The starting design is a 75-residue minibinder of helices and short strands, with no reliably predicted position on its target, a small ubiquitin-related modifier (SUMO) from Pentapetalae. All structures and binding effects here are computed estimates that await experimental testing.

Target sequence: MSGLTNQEEDKKPADQSAHINLKVKGQDGNEVFFRIKRSTQLKKLMNAYCDRQSVELNSIAFLFDGRRLRGEQTPDEVSLSFSLSICVK

Starting design: SEVSEEEEEARAEIFYFLFLRAGGKSVEAFERAYRRARPILRRNRLRPADGDIPIFDPSRSALRELRRIIREARQ

The predicted pose of the binder on its target:
């Protein structure tokens, strides 16, 4: 009997299908992990990363599969998955 | 007793992400690994309550230990 609990716990789910875990890997090999909604613009992640690393946003590029990401994009729009890494250059 | 449920859930999700990337597949292996990993995850300051986005930024030794735990539990 597969899990049949149909009760919603609280609110609209920020359920597992609505969020994605992303790894950001710097050139020094550091790995920082973020959990964001798939509808959230990547600029929020980019700003959080830059703030944590004490770098200017315009001094680095966030790359996925060799392509530069833009802050206006969302994980949904670029088909990011939980297994993919975002690299910082 | 003071641990936030939201924080614990975020820790579990991030560890599950690591578990899957390391080739983990079974629920039983995940449960074994997570039980061992929880103290490490707690020490490494997952901060969903302090920031807008939960961030996990482990030391290299913590990350190595987490990966070792997963490897052992997969057997």
């Amino acid at each position: 009997m597969s899990g049949l609990t149909n009760q919603e716990e609280d609110k609209k789910p920020a359920d597992q299908s609505a969020h994605i875990n992303l790894k950001v890997k710097g050139q020094d090999g550091n790995e920082v992990f973020f959990r964001i909604k798939r509808s959230t613009q990547l600029k929020k992640l980019m700003n959080a990363y830059c703030d944590r690393q004490s770098v200017e946003l315009n001094s680095i590029a966030f790359l996925f599969d060799g392509r530069r990401l833009r802050g206006e994009q969302t994980p949904d729009e670029v088909s990011l998955s939980f297994s993919l890494s975002i690299c910082v250059k | 007793s003071e641990v936030s449920e939201e924080e614990e859930e975020a820790r579990a999700e991030i560890f599950y992400f690591l578990f899957l990337r390391a080739g983990g597949k079974s629920v039983e292996a995940f449960e074994r690994a997570y039980r061992r990993a929880r103290p490490i995850l707690r020490r490494n300051r997952l901060r969903p309550a302090d920031g807008d986005i939960p961030i996990f930024d482990p030391s290299r030794s913590a990350l190595r230990e987490l990966r070792r735990i997963i490897r052992e539990a997969r057997q």

Each design is compared with the parent sequence, the best one found up to that point.

## Phe56Leu

The predicted affinity with Phe56Leu is compromised. The edit removes an aromatic ring from the binder's second strand, but neither version docks convincingly, so contacts cannot explain the loss.

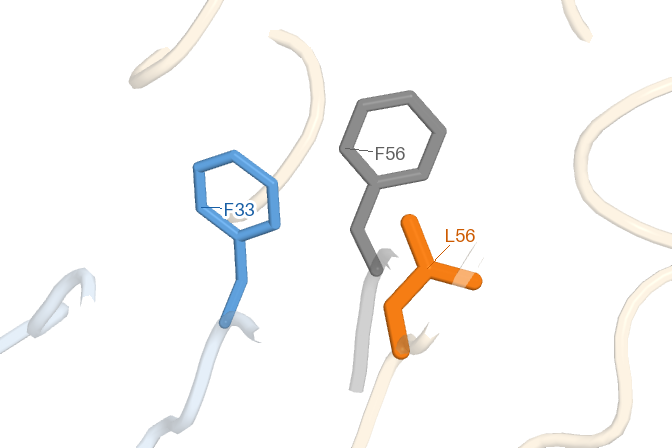
Phe56Leu near target Phe33, with the old side chain gray, the new one orange and target residues blue. Dashes in these pictures mark polar contacts in a single prediction; only those that persist from model to model count as bonds in the text.

## Pro58Ala

The Pro58Ala change seems to hurt predicted binding. Alanine may loosen this binder loop, although the placement is too uncertain, before and after, to tell.

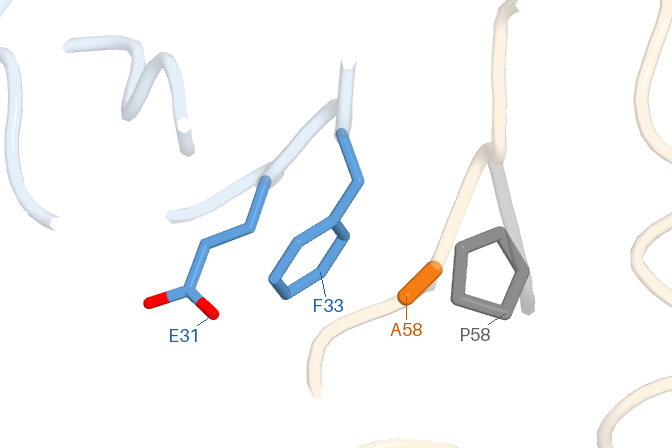
Pro58Ala with target Glu31 and Phe33.

## Phe56Ile

Should Phe56Ile be made, recognition of the target is expected to deteriorate. Again no dependable complex emerges. Isoleucine suits strands, yet like leucine it falls short of phenylalanine, hinting that the ring matters.

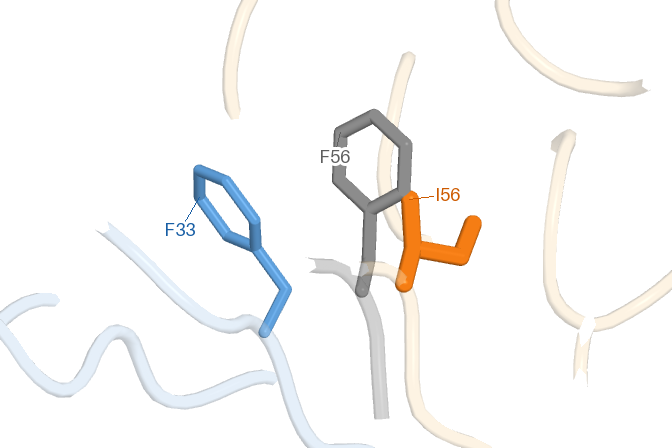
Phe56Ile with target Phe33.

## Ile55Met

Once Ile55Met is introduced, the modelled interaction strengthens. The binder now takes a defined position, with Met55 of its second strand resting against target Val32, Phe34 and Arg52. The longer, flexible side chain probably fits this largely hydrophobic site better than branched isoleucine. This design becomes the parent sequence.

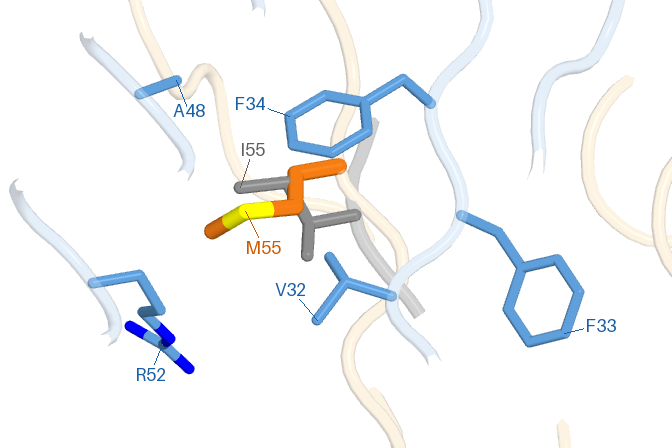
Ile55Met among target Val32, Phe33, Phe34, Ala48 and Arg52.

## Glu13Ala and Pro58Ala

The design with Glu13Ala and Pro58Ala is predicted to be a far weaker binder. In the parent sequence, Glu13 of the first helix forms a salt bridge with target Arg35, and loop residue Pro58 touches target Phe33. Alanine offers neither the charge nor the ring, and the docking becomes uncertain. Pro58Ala was already unfavorable alone, so the cost of Glu13Ala is unknown.

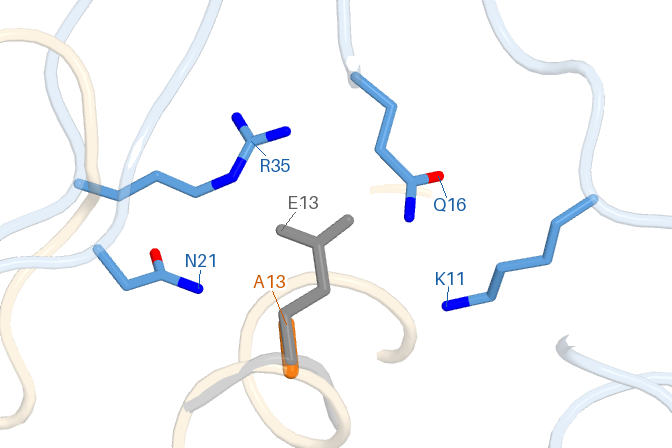
Glu13Ala with target Lys11, Gln16, Asn21 and Arg35.

## Phe17Leu

Computed affinity with Phe17Leu is compromised. From the binder's first helix, Phe17 lies against target Asn21 and Phe82; with leucine, no reliable placement remains. The smaller side chain may cover this surface less well in this parent sequence.

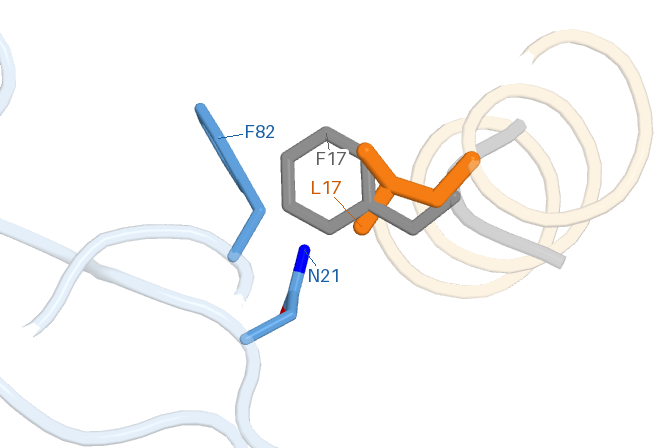
Phe17Leu with target Asn21 and Phe82.

## Ala10Val and Ile14Asn

Together, Ala10Val and Ile14Asn seem to hurt predicted binding badly. Both lie in the binder's first helix, where Ala10 has no consistent partner and Ile14 contacts target Phe33. The design no longer docks clearly. Asparagine may spoil a hydrophobic contact and valine may strain the helix, but their effects cannot be separated.

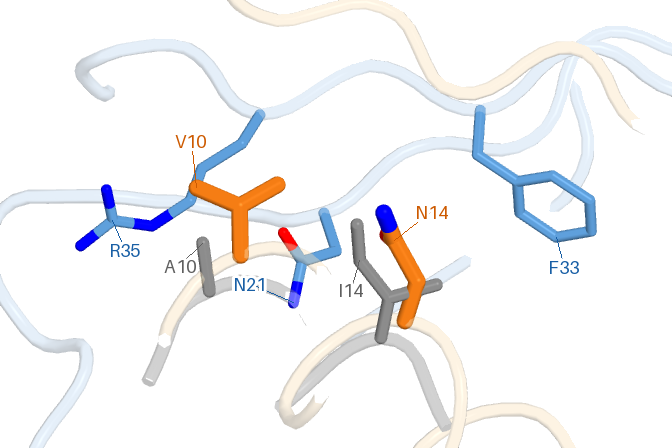
Ile14Asn and Ala10Val with target Asn21, Phe33 and Arg35.

## Leu18Ile and Asp57Asn

With Leu18Ile and Asp57Asn, recognition is expected to improve. Binder residue 18, in the first helix, stays against target Phe33. Loop residue 57 still touches target Val32 but gives up its salt bridge to target Arg52. Elsewhere, binder Ile14 meets target Arg35 and binder Asp52 pairs with target Lys44, while binder Glu13 loses its bridge to Arg35. The benefit may come from this resettling, and neither edit can be credited alone. Both are carried forward.

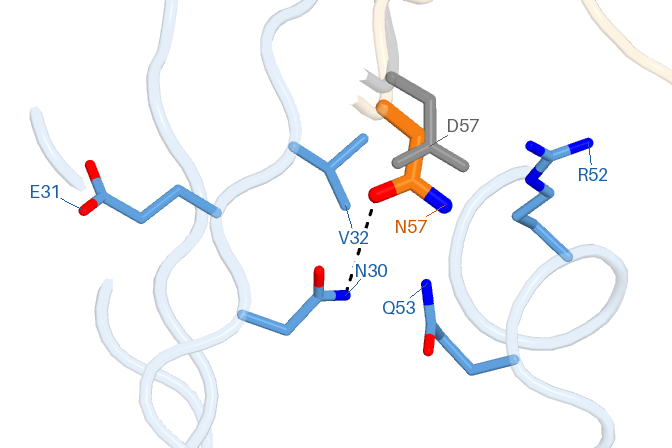
Asp57Asn with target Asn30, Glu31, Val32, Arg52 and Gln53.

## Asp52Gln

Once Asp52Gln is introduced, the modelled interaction persists essentially unaltered. Asp52, in a binder loop, forms a salt bridge with target Lys44, whereas glutamine finds no lasting partner. That bridge apparently contributes little, perhaps because water competes for the charges. The parent sequence keeps aspartate.

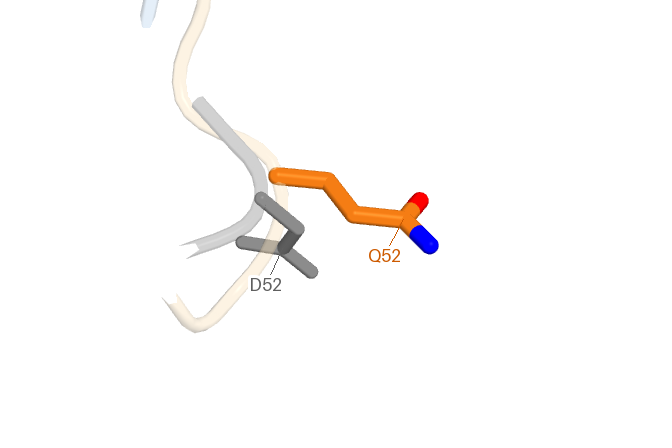
The binder's Asp52Gln edit in close-up.

## Pro54Tyr

The Pro54Tyr design is predicted to bind more strongly than the parent sequence. This second-strand position keeps its backbone hydrogen bond to target Arg35, though it no longer packs against that residue. Binder Glu13 regains its bridge to Arg35, and binder Asp52 gains one to target Lys37. Since proline distorts strands, the benefit plausibly comes from a more regular backbone. The edit is kept.

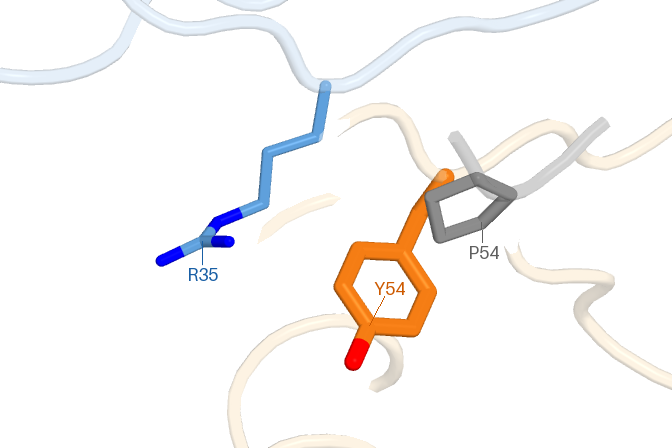
Pro54Tyr beside target Arg35.

## Ile53Glu

Predicted affinity with Ile53Glu is compromised. Ile53, on the binder's second strand, nestles among target Phe34, Ile36, Lys44 and Leu45. Glutamate gains hydrogen bonds to target Thr40 and the Lys37 backbone, plus a salt bridge to Lys44, but loses Phe34 and Leu45. Neighboring binder Asp52 also stops packing against Lys37. Polar bonds at the rim apparently cannot repay an underfilled hydrophobic pocket.

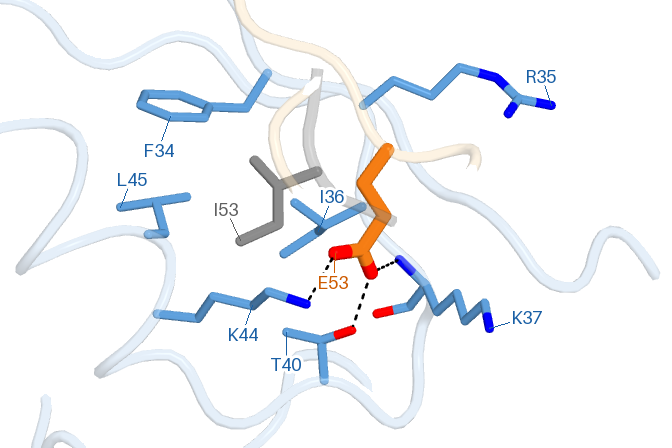
Ile53Glu among target Phe34, Ile36, Lys37, Thr40, Lys44 and Leu45.

## Phe17Leu and Asn57Glu

Combining Phe17Leu with Asn57Glu seems to do little to predicted binding. Leu17 retains target Asn21, Leu22, Phe33 and Ser83 but loses Lys23. Glu57 trades a hydrogen bond to target Asn30 for one to Gln53 and a salt bridge to Arg52, while binder Glu13 loses its bridge to target Arg35. Glutamate may offset a cost of leucine, or this parent sequence may tolerate leucine better. Neither edit is kept.

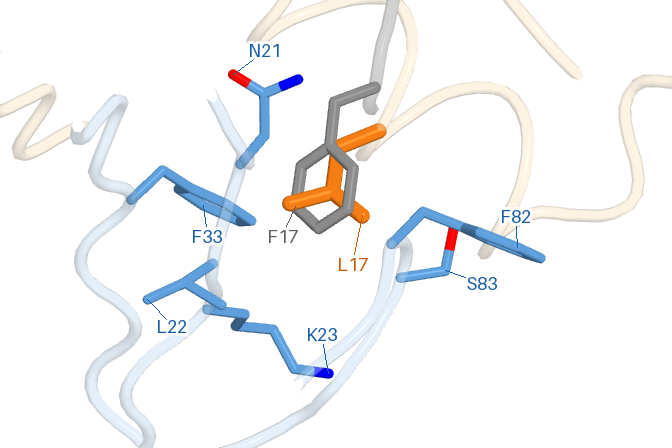
Phe17Leu with target Asn21, Leu22, Lys23, Phe33, Phe82 and Ser83.

## Leu63Thr

Should Leu63Thr be made, recognition is expected to deteriorate. Leu63 reaches from the binder's third helix to target Glu31 and Phe33. Threonine holds neither contact, and the bridge from binder Asp52 to target Lys37 also disappears. It is probably too short and polar to cover the aromatic ring.

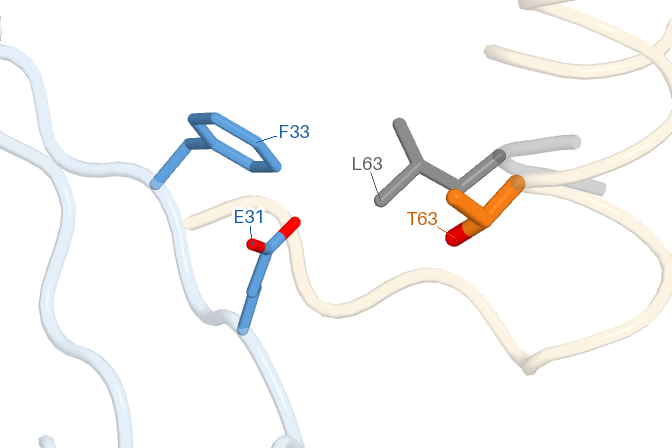
Leu63Thr with target Glu31 and Phe33.

## Phe17Gln and Met55Ile

Once Phe17Gln and Met55Ile are introduced, the modelled interaction weakens. Gln17 touches only target Asn21 and Phe82, losing Leu22, Lys23, Phe33 and Ser83. Ile55 keeps target Phe34 but misses Val32 and Arg52, and the bridge from binder Asp52 to target Lys37 is lost. The result agrees with the earlier preference for methionine, though either edit could contribute.

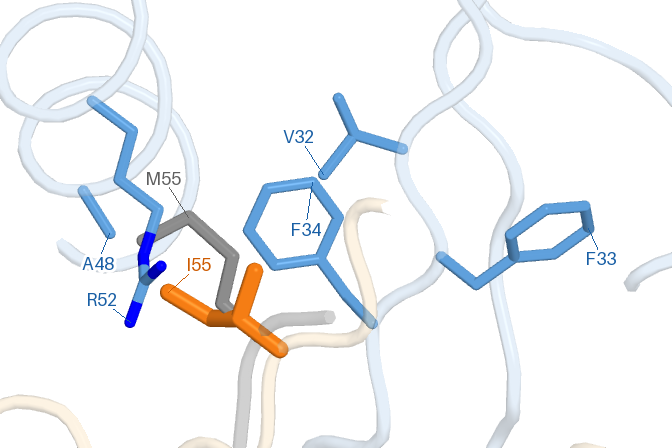
Met55Ile among target Val32, Phe33, Phe34, Ala48 and Arg52.

## Asp50Ser and Ile53Lys

The design with Asp50Ser and Ile53Lys is predicted to be a far weaker binder. In the parent sequence, loop residue Asp50 touches target Lys44 and Ile53 fills the adjacent pocket; afterwards, no credible docking remains. Lysine would bring positive charge to a hydrophobic site bordered by target lysines, while serine removes a complementary negative charge. Both may matter.

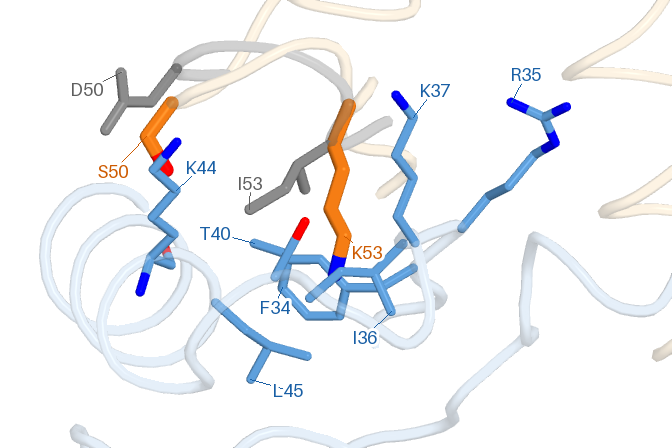
Ile53Lys and Asp50Ser with target Phe34, Ile36, Lys37, Thr40, Lys44 and Leu45.

## Ile14Glu

Computed affinity with Ile14Glu is severely compromised. Isoleucine lies against target Arg35, and glutamate forms a salt bridge with it instead, but the binder shifts. Binder Glu13 loses Arg35 and binder Phe17 loses target Asn21, while binder Phe15 and Phe19 move onto target Phe33. Nonpolar bulk at position 14 probably helps seat the first helix.

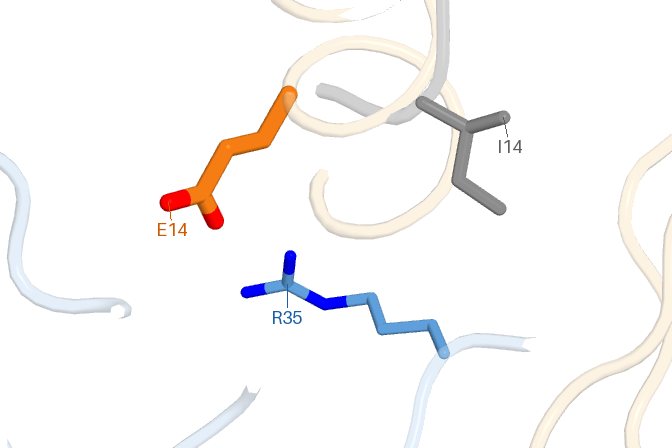
Ile14Glu beside target Arg35.

## Arg45Pro

The Arg45Pro change seems to help predicted binding. Neither side chain in this binder loop makes lasting contact with the target. Elsewhere, binder Arg47 packs against target Arg52, binder Asn57 hydrogen-bonds to that same arginine, and the backbone of binder Gly51 bonds to target Thr40. Proline may act indirectly by stiffening the loop. The edit is kept.

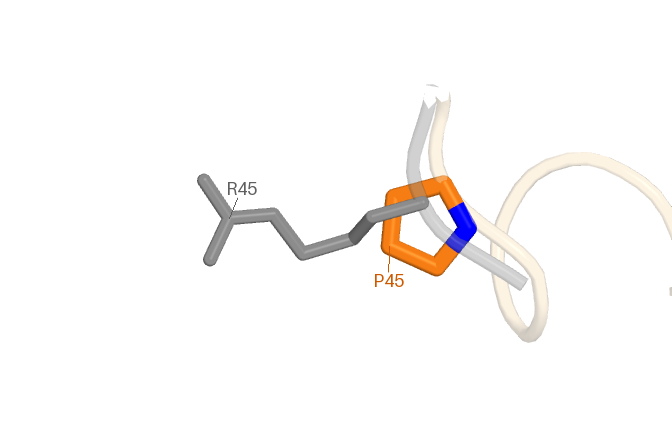
The binder's Arg45Pro edit in close-up.

## What the target asks of a binder

The best design carries Leu18Ile, Arg45Pro, Pro54Tyr, Ile55Met and Asp57Asn. It is predicted to bind far better than the starting design, with a confidently modelled interface.

Final sequence: SEVSEEEEEARAEIFYFIFLRAGGKSVEAFERAYRRARPILRRNPLRPADGDIYMFNPSRSALRELRRIIREARQ

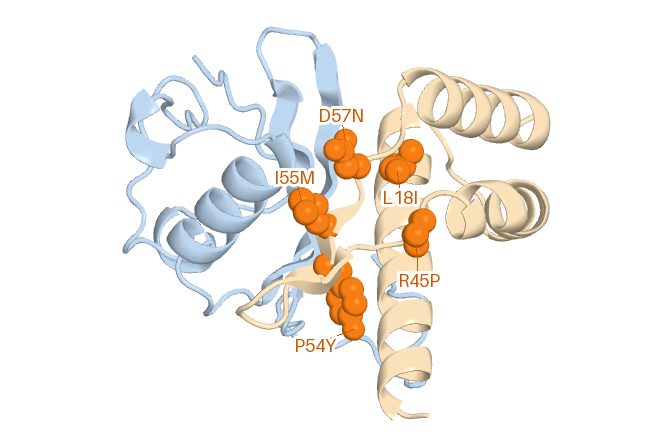
The final complex, with the target pale blue, the binder pale orange and side chains that differ from the start as orange spheres.

The predictions favor a binder strand that pairs with the target's, here through backbone hydrogen bonds from Tyr54 and Phe56 to target Arg35 and Phe33. That strand does best with hydrophobic isoleucine at 53, in the pocket of target Phe34, Ile36 and Leu45, and flexible methionine at 55, between target Val32, Phe34 and Arg52. Binder Phe17, Ile18, Phe56 and Leu63 surround target Phe33 with nonpolar side chains, and Ile14 rests against target Arg35.

At the edges, binder Glu6 and Glu13 pair with target Arg35, Asp50 with target Lys44, and Asp52 with target Lys37, although an individual salt bridge can be dispensable. The predictions also favor proline at binder loop position 45, but not at strand position 54. They argue against replacing the ring at 56 with an aliphatic side chain, putting a short polar residue at 63, or placing charge at 14 or 53, even where it makes a new salt bridge.